# Fitting a minibinder to hydrogenase 2 maturation endopeptidase

The starting design is a 69-residue helical minibinder that rests its first and third helices against hydrogenase 2 maturation endopeptidase from Thermodesulfobacteriota. All structures and outcomes described here are computed, with each model judged at its interface, and none is measured.

Target: MAEPAILILGVGNILLGDEGVGVRVVEQLLQHYHFSDQVELVDGGTAGLELLACLDGKKEMIIIDAMAGHEPAGTVKKMILADPPAFFQNRISPHQLGLSEMLSCAAMTDSLPEHITLYGIIPHSLETGLTLSSPVTGAMQEVMAKIIADLSNLGVSMTPKEVQIALKAT

Starting design: DPFRLLRKLYFYFRRDIREQGDADDPEARRLLAELREAVFGPNPDWAAGVRAVYGLLAWSERAARRRAQ

Predicted starting complex, target first:
Amino acid sequence: MAEPAILILGVGNILLGDEGVGVRVVEQLLQHYHFSDQVELVDGGTAGLELLACLDGKKEMIIIDAMAGHEPAGTVKKMILADPPAFFQNRISPHQLGLSEMLSCAAMTDSLPEHITLYGIIPHSLETGLTLSSPVTGAMQEVMAKIIADLSNLGVSMTPKEVQIALKAT
Amino acid sequence: DPFRLLRKLYFYFRRDIREQGDADDPEARRLLAELREAVFGPNPDWAAGVRAVYGLLAWSERAARRRAQ
Repeated sequence: MAEPAILILGVGNILLGDEGVGVRVVEQLLQHYHFSDQVELVDGGTAGLELLACLDGKKEMIIIDAMAGHEPAGTVKKMILADPPAFFQNRISPHQLGLSEMLSCAAMTDSLPEHITLYGIIPHSLETGLTLSSPVTGAMQEVMAKIIADLSNLGVSMTPKEVQIALKAT
Repeated sequence: DPFRLLRKLYFYFRRDIREQGDADDPEARRLLAELREAVFGPNPDWAAGVRAVYGLLAWSERAARRRAQ
């Protein structure tokens, strides 16, 4: 049985507003689609080296995370990472340092995926809270669509889920 | 297998420490022993292995700074 070749990793702290957007994207993808066994979607939260277990054997990796920038809140940046461990070094949050260390360990053992893409989202608010800001909610929808397109371009099958809402009968 | 990459890291750090001439460093030896026990011992322990790798990363950074001075 073949292991999944594609990893979609959402990271960030869902208790800090928009910092959780990467996790929220993965949650929404899992809620709305059935994916091929070629794809593993992971809520990475704020984990560091623990993520080595899901990275091993992957050829493609897509990371979703909030990122600092001067662009307006909700701006989506797609980046192909040439030096993935270095990219996350000295970023604004503890989970990005952990991600840098995890990617460094993968590089040291020749276990980095061949292609690593980052979808970075400029946050509006990192204050304590469980909800995304309006511009970042829009960015989440944009990133979901882009990931679906990326997977389609890789020949990955995915089908929308049907949702039954039991409360409609009341 | 969640331990596969941690086992690779054990061999990576063991080789690196030996090649840098640090095989007798007590902290390096302790950290390597902790990682070895966590990933090859009779009772594998993911948390202990992860802690040992974090320790080896920190030790390695300090060792590299010493060599650069």

On binder helix 1, R4 forms a salt bridge with target D56, and L5 lies against target L52, D56 and S111. Binder K8 meets target T109, L9 meets C105 and T109, and Y12 and F13 both reach M108. On helix 3, W46 covers target E50 and A53, while V50 and V53 sit against L49. Binder Y54 hydrogen-bonds to the target's L49 backbone and contacts L49 and E101, and L57 rests on C105 and M108.

Each step mutates the binder and compares it with the baseline, the best design up to that point.

## The leucines and their neighbors

Q: What does L6->N do to the starting design?

A: It makes a poorer predicted binder. Leucine and asparagine both only graze target L52, but binder V50 loses its contact with target L49. A polar amide may suit this greasy edge less well than leucine does. The baseline stays.

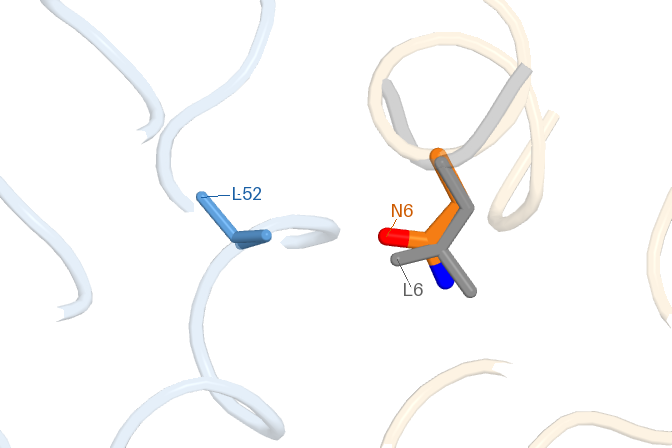
L6->N beside target L52, with the old side chain in gray, the new one in orange and target residues in blue. Throughout, dashed lines are the polar contacts of just the one model drawn; the description keeps to bonds found in a majority of the models.

Q: How does L9->M fare?

A: The variant is a much poorer predicted binder and is dropped. L9 lies against target C105 and T109, whereas the methionine version cannot be placed reliably on the target. Both residues are hydrophobic, so leucine's compact, branched shape probably matters here.

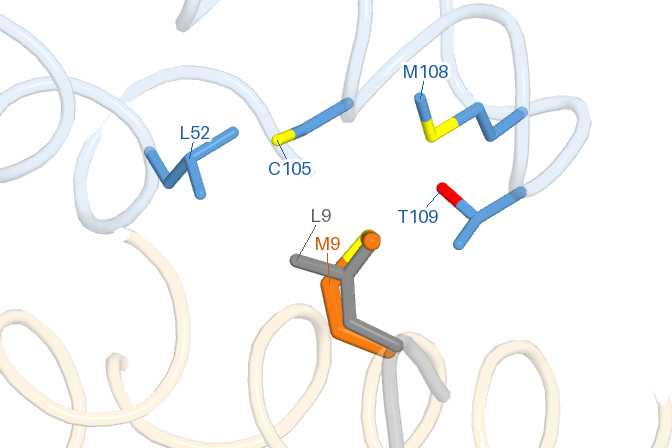
L9->M with target L52, C105, M108 and T109.

Q: What happens with L5->K?

A: This too is a far poorer predicted binder, with no dependable binding position. L5 spans target L52, D56 and S111. Lysine might in principle pair with D56, but binder R4 already does, and the loss of leucine's nonpolar fit against L52 is a likely cost.

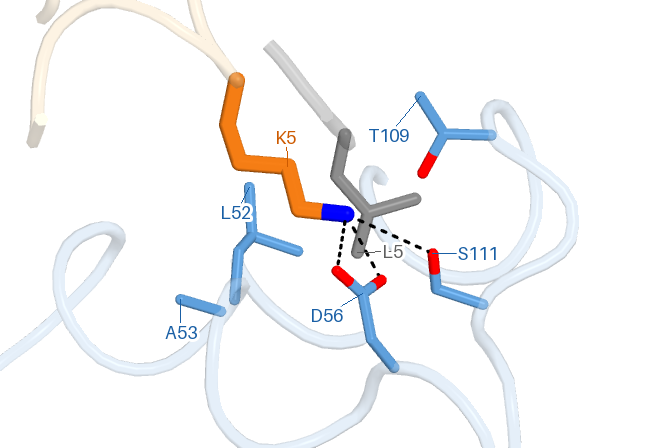
L5->K among target L52, A53, D56, T109 and S111.

Q: What comes of L5->Y/L6->F/Y12->F?

A: A much poorer predicted binder results, and the model no longer settles on how the proteins meet. Two rings replace the leucines near target L52, and the residue against target M108 loses its hydroxyl. Crowding at position 5 is plausible, but the three effects cannot be separated.

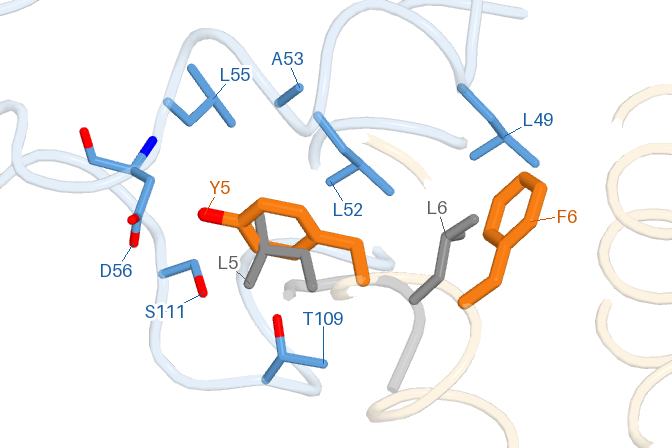
L5->Y and L6->F near target L49, L52, A53, L55, D56, T109 and S111.

Q: And L57->W, on helix 3?

A: It is a far poorer predicted binder. Leucine nestles against target C105 and M108, while tryptophan leaves the docking uncertain. The broad, rigid indole may need more room than this site offers. The starting design remains the baseline.

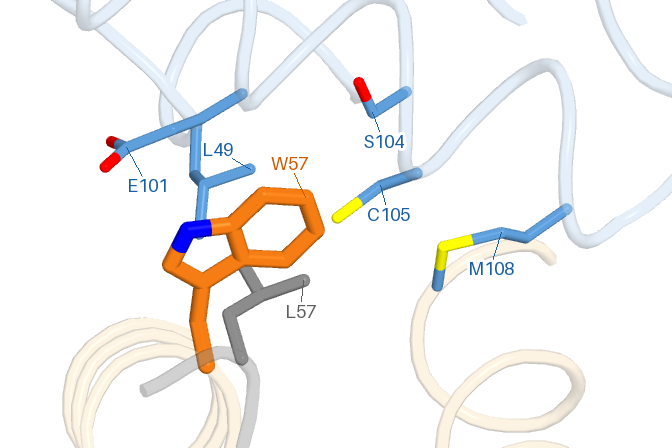
L57->W with target L49, E101, S104, C105 and M108.

Q: How does the design respond to L5->R/L9->W/L57->R?

A: It becomes a much poorer predicted binder, without a credible docked arrangement. The three leucines together cover target L52, C105, M108 and T109. Two charges and a bulky ring seem ill suited to that largely nonpolar surface, though no one mutation can be blamed.

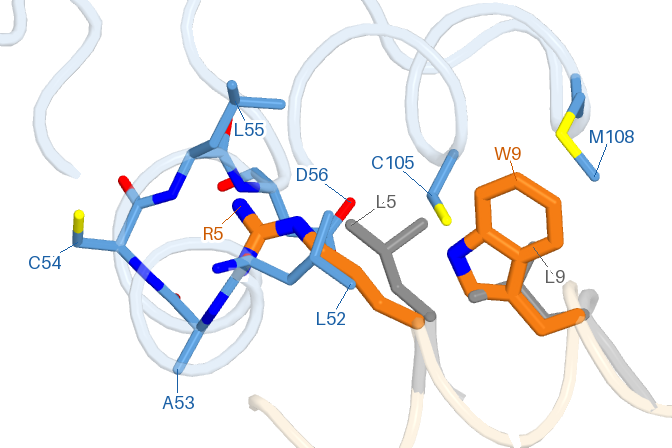
L5->R and L9->W, overlaid on the baseline's pose, near target L52, D56, C105 and M108.

## The polar contacts and the M108–T109 edge

Q: What is the effect of R4->E/L6->S/L9->A?

A: The combination is a far poorer predicted binder, and its placement is unresolved. Glutamate puts a negative charge where arginine paired with target D56. Serine replaces a leucine that skimmed target L52, and alanine offers little to fill the space by C105 and T109. Any of these could contribute.

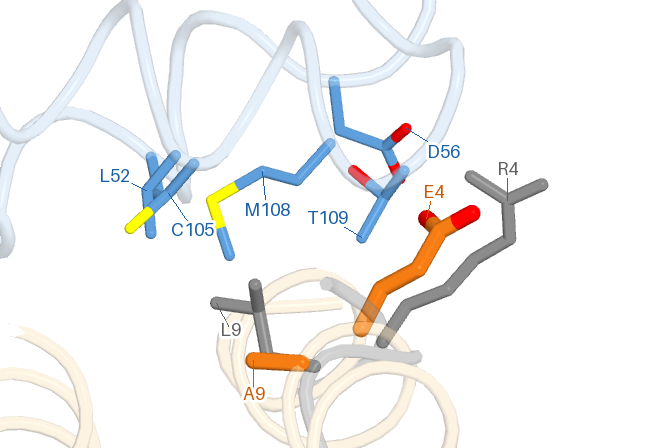
L9->A and R4->E, overlaid on the baseline's pose, with target L52, D56, C105, M108 and T109.

Q: Where does R4->Q/K8->H/Y54->F lead?

A: It leads to a much poorer predicted binder with no trustworthy complex. Glutamine cannot form the salt bridge to target D56, histidine reshapes the side chain beside T109, and phenylalanine lacks the hydroxyl that can bond to the L49 backbone. Losing two polar anchors is a reasonable explanation, but neither is tested alone.

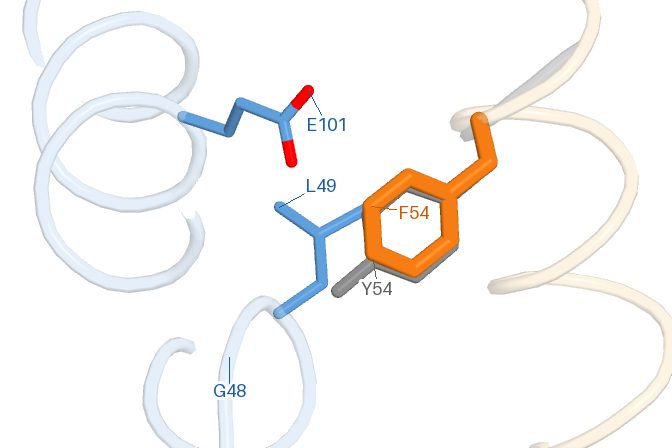
Y54->F, overlaid on the baseline's pose, beside target G48, L49 and E101.

Q: What does F13->M change?

A: The design is a poorer predicted binder. The phenyl ring rests against target M108, while methionine finds no lasting contact, and binder Y54 also loses touch with target E101. A rigid ring may hold this edge together better than a flexible chain.

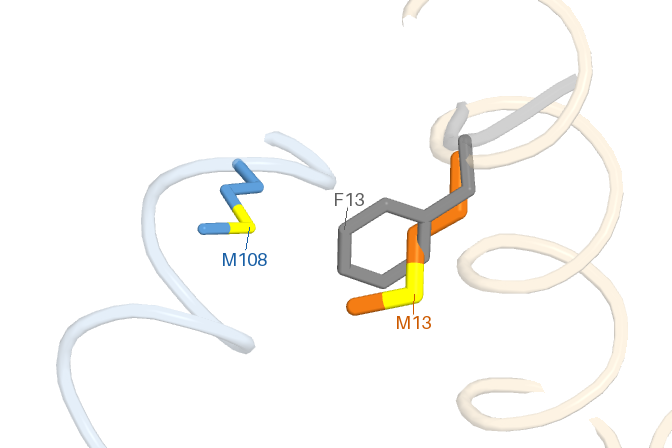
F13->M next to target M108.

Q: How does K8->S turn out?

A: Serine gives a poorer predicted binder. It still touches target T109, as lysine does, and binder P2 gains a contact with target A53, but binder F13 comes away from M108. That trade suggests a small, unfavorable shift in how helix 1 sits.

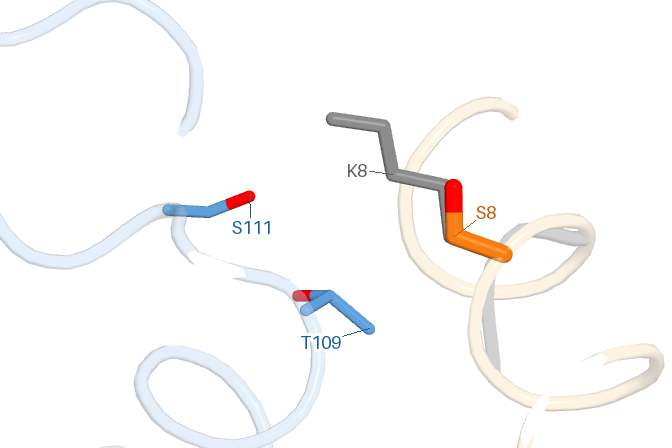
K8->S beside target T109 and S111.

Q: And K8->Y at the same position?

A: This variant is a far poorer predicted binder. Lysine's contact with target T109 gives way to a complex that cannot be modelled with confidence. Since both a small residue and an aromatic one fall short, lysine's reach, flexibility or charge may be what counts. The baseline is still the starting design.

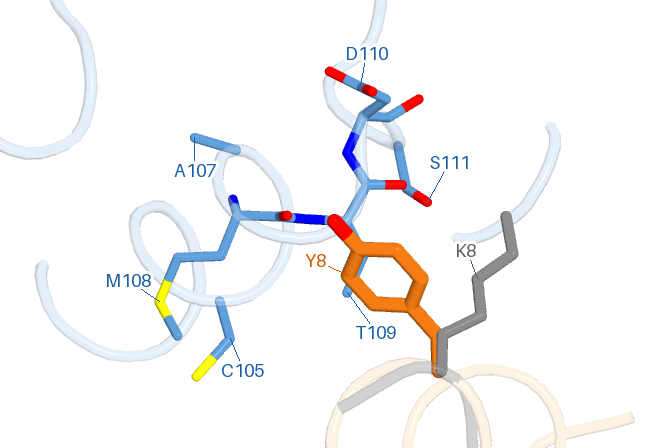
K8->Y, overlaid on the baseline's pose, with target C105, A107, M108, T109, D110 and S111.

## The L49–A53 helix and the rim

Q: What follows from L6->F/V53->T/W59->F?

A: The result is a better predicted binder, and all three mutations enter the baseline. F6 sits firmly against target L52, which leucine only brushed. T53 keeps valine's contact with target L49, and position 59 has no steady contact with either ring.

Elsewhere, binder K8 gains a hydrogen bond to the target's T109 backbone and L9 extends to M108, while the contacts of F13 with M108 and V50 with L49 fade. Fuller coverage of L52 is an appealing explanation, but the credit belongs to the set. L6->F also appears in the earlier, much poorer combination with L5->Y/Y12->F, so it guarantees nothing by itself.

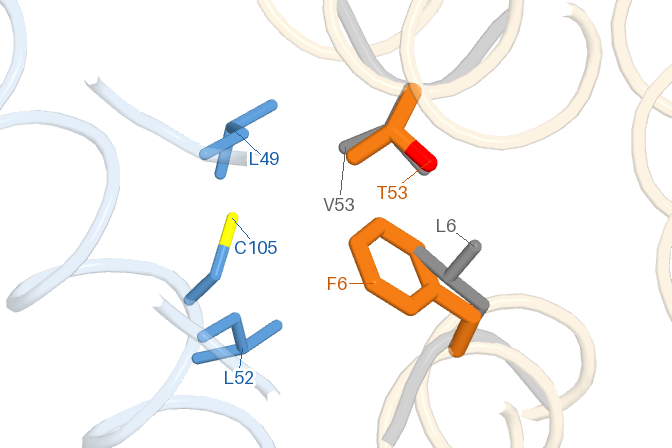
V53->T and L6->F with target L49, L52 and C105.

Q: What does P2->R do to this baseline?

A: It yields a better predicted binder and is carried forward. Position 2 lies in the loop before helix 1, and both proline and arginine only skim target A53. The contacts do not explain the gain.

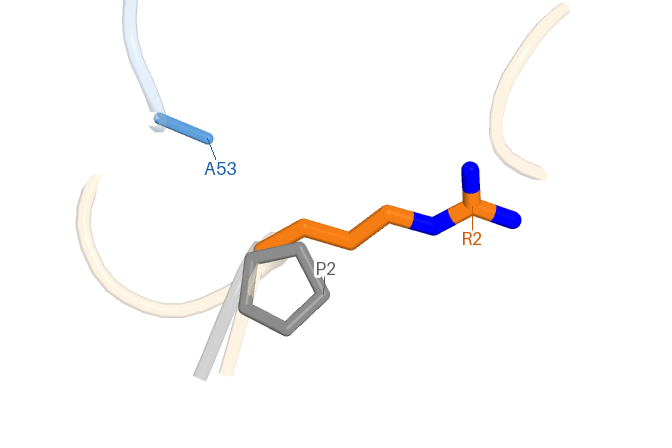
P2->R near target A53.

Q: How does F13->M fare in the updated design?

A: Here it makes a much poorer predicted binder and is set aside. F13 now touches target M108 only lightly, and methionine again has no steady contact. The penalty is larger than so faint a contact would suggest, so the ring may also support the binder's own structure.

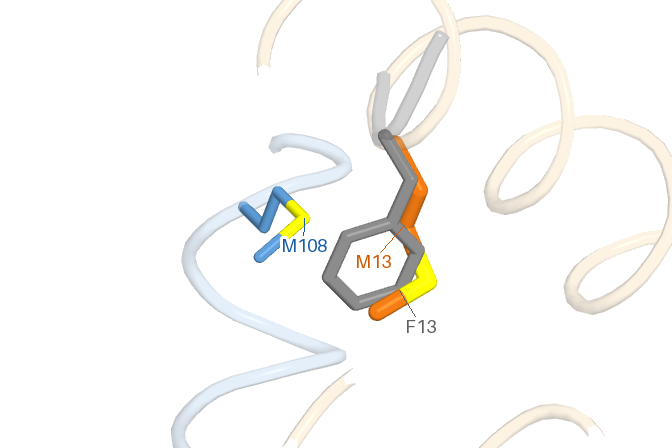
F13->M in the updated design, beside target M108.

Q: What about W46->Y?

A: With tyrosine the design is a better predicted binder, and it becomes the baseline. At this stage W46 lies against only target E50. Y46 keeps that contact, adds A53 and hydrogen-bonds to the E50 backbone, while binder V50 regains target L49. The smaller ring with its hydroxyl appears to fit this partly polar spot more closely.

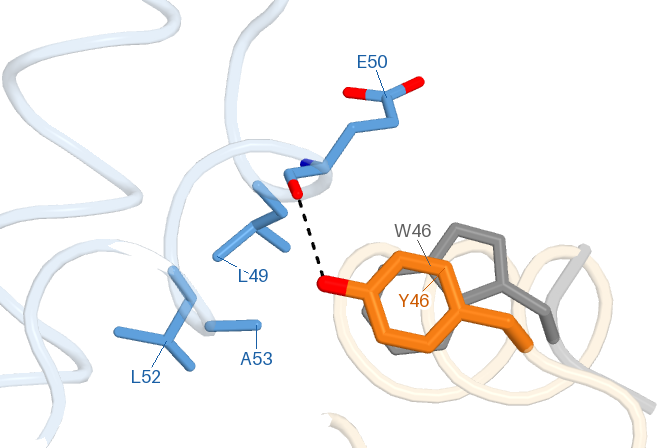
W46->Y with target L49, E50, L52 and A53.

## The middle of the interface

Q: What is the outcome of Y54->R?

A: It is a far poorer predicted binder, and no reliable docking emerges. Tyrosine lies against target L49 and E101 and bonds to the L49 backbone. Arginine could in theory attract E101, but it probably cannot reproduce that pairing of a flat ring with a precisely placed hydroxyl.

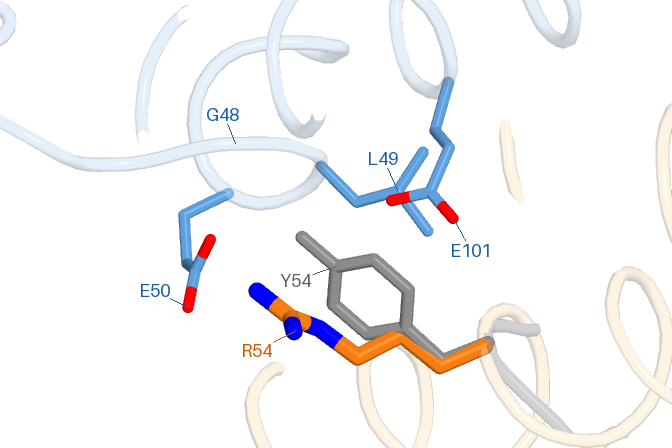
Y54->R, overlaid on the baseline's pose, beside target G48, L49, E50 and E101.

Q: How does L5->I/L9->P/F13->M compare with the baseline?

A: This much poorer predicted binder has no well-defined position on the target. Isoleucine alters the branching against target L52, D56 and S111. Proline, which tends to break helices, replaces the leucine against C105, M108 and T109. F13->M, near target M108, is already costly alone, so the share of the other two is unknown.

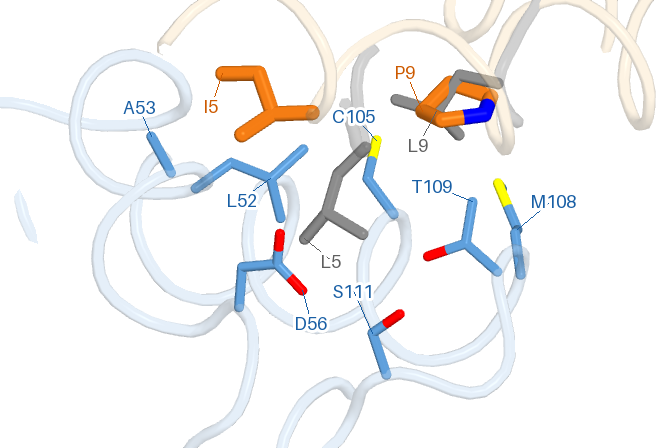
L5->I and L9->P, overlaid on the baseline's pose, with target L52, A53, D56, C105, M108, T109 and S111.

Q: What does L9->N do?

A: Asparagine makes a far poorer predicted binder, and leucine stays. N9 touches target C105 and hydrogen-bonds to its backbone, but gives up leucine's contacts with M108 and T109. Binder L57 loses M108 as well. New contacts form from binder L5 to target L55, from K8 to S111 (a hydrogen bond) and from F13 to M108. These apparently cannot make up for weaker nonpolar packing at the center.

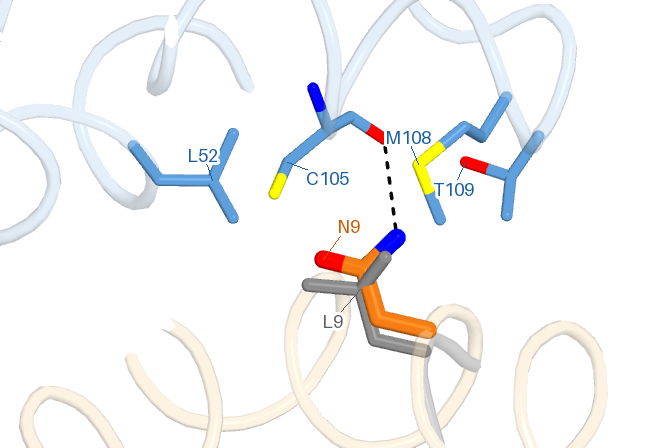
L9->N with target L52, C105, M108 and T109.

## What this target wants

The best design carries P2->R/L6->F/W46->Y/V53->T/W59->F. It is a far better predicted binder than the start, and its interface is modelled with confidence.

Final design: DRFRLFRKLYFYFRRDIREQGDADDPEARRLLAELREAVFGPNPDYAAGVRATYGLLAFSERAARRRAQ

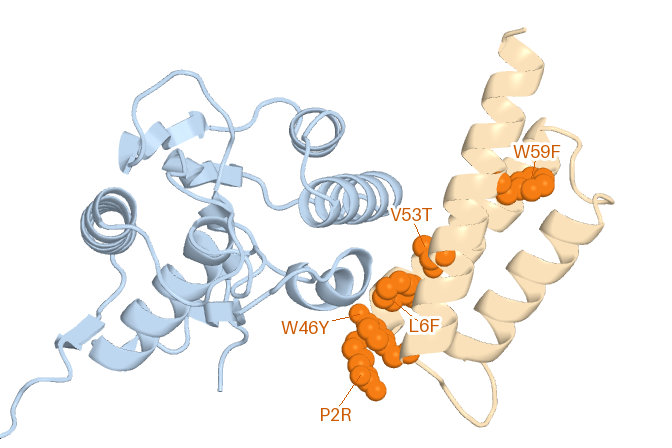
The final complex, with the target in pale blue, the binder in pale orange and side chains that differ from the start as orange spheres.

The predictions favor a core of binder leucines: L5 against target L52, D56 and S111, L9 against C105, M108 and T109, and L57 against E101, C105 and M108. They also favor two tyrosines that combine ring contacts with hydrogen bonds to the target's backbone, Y46 at E50 and Y54 at L49.

Around this core, the preferred binder keeps R4 paired with target D56, K8 beside T109, Y12 against M108 and V50 against L49 and E50. It retains F13 despite its faint contact and gains R2 for reasons the contacts leave open. Binder F6 on target L52 and T53 on L49 are supported only as a set with F59.

The predictions argue against charged, polar or bulky replacements for the core leucines, and even against methionine at position 9. They also disfavor asparagine at 6, serine or tyrosine at 8, methionine at 13 and arginine at 54. A new hydrogen bond looks worthwhile on this target when the surrounding nonpolar contacts are preserved.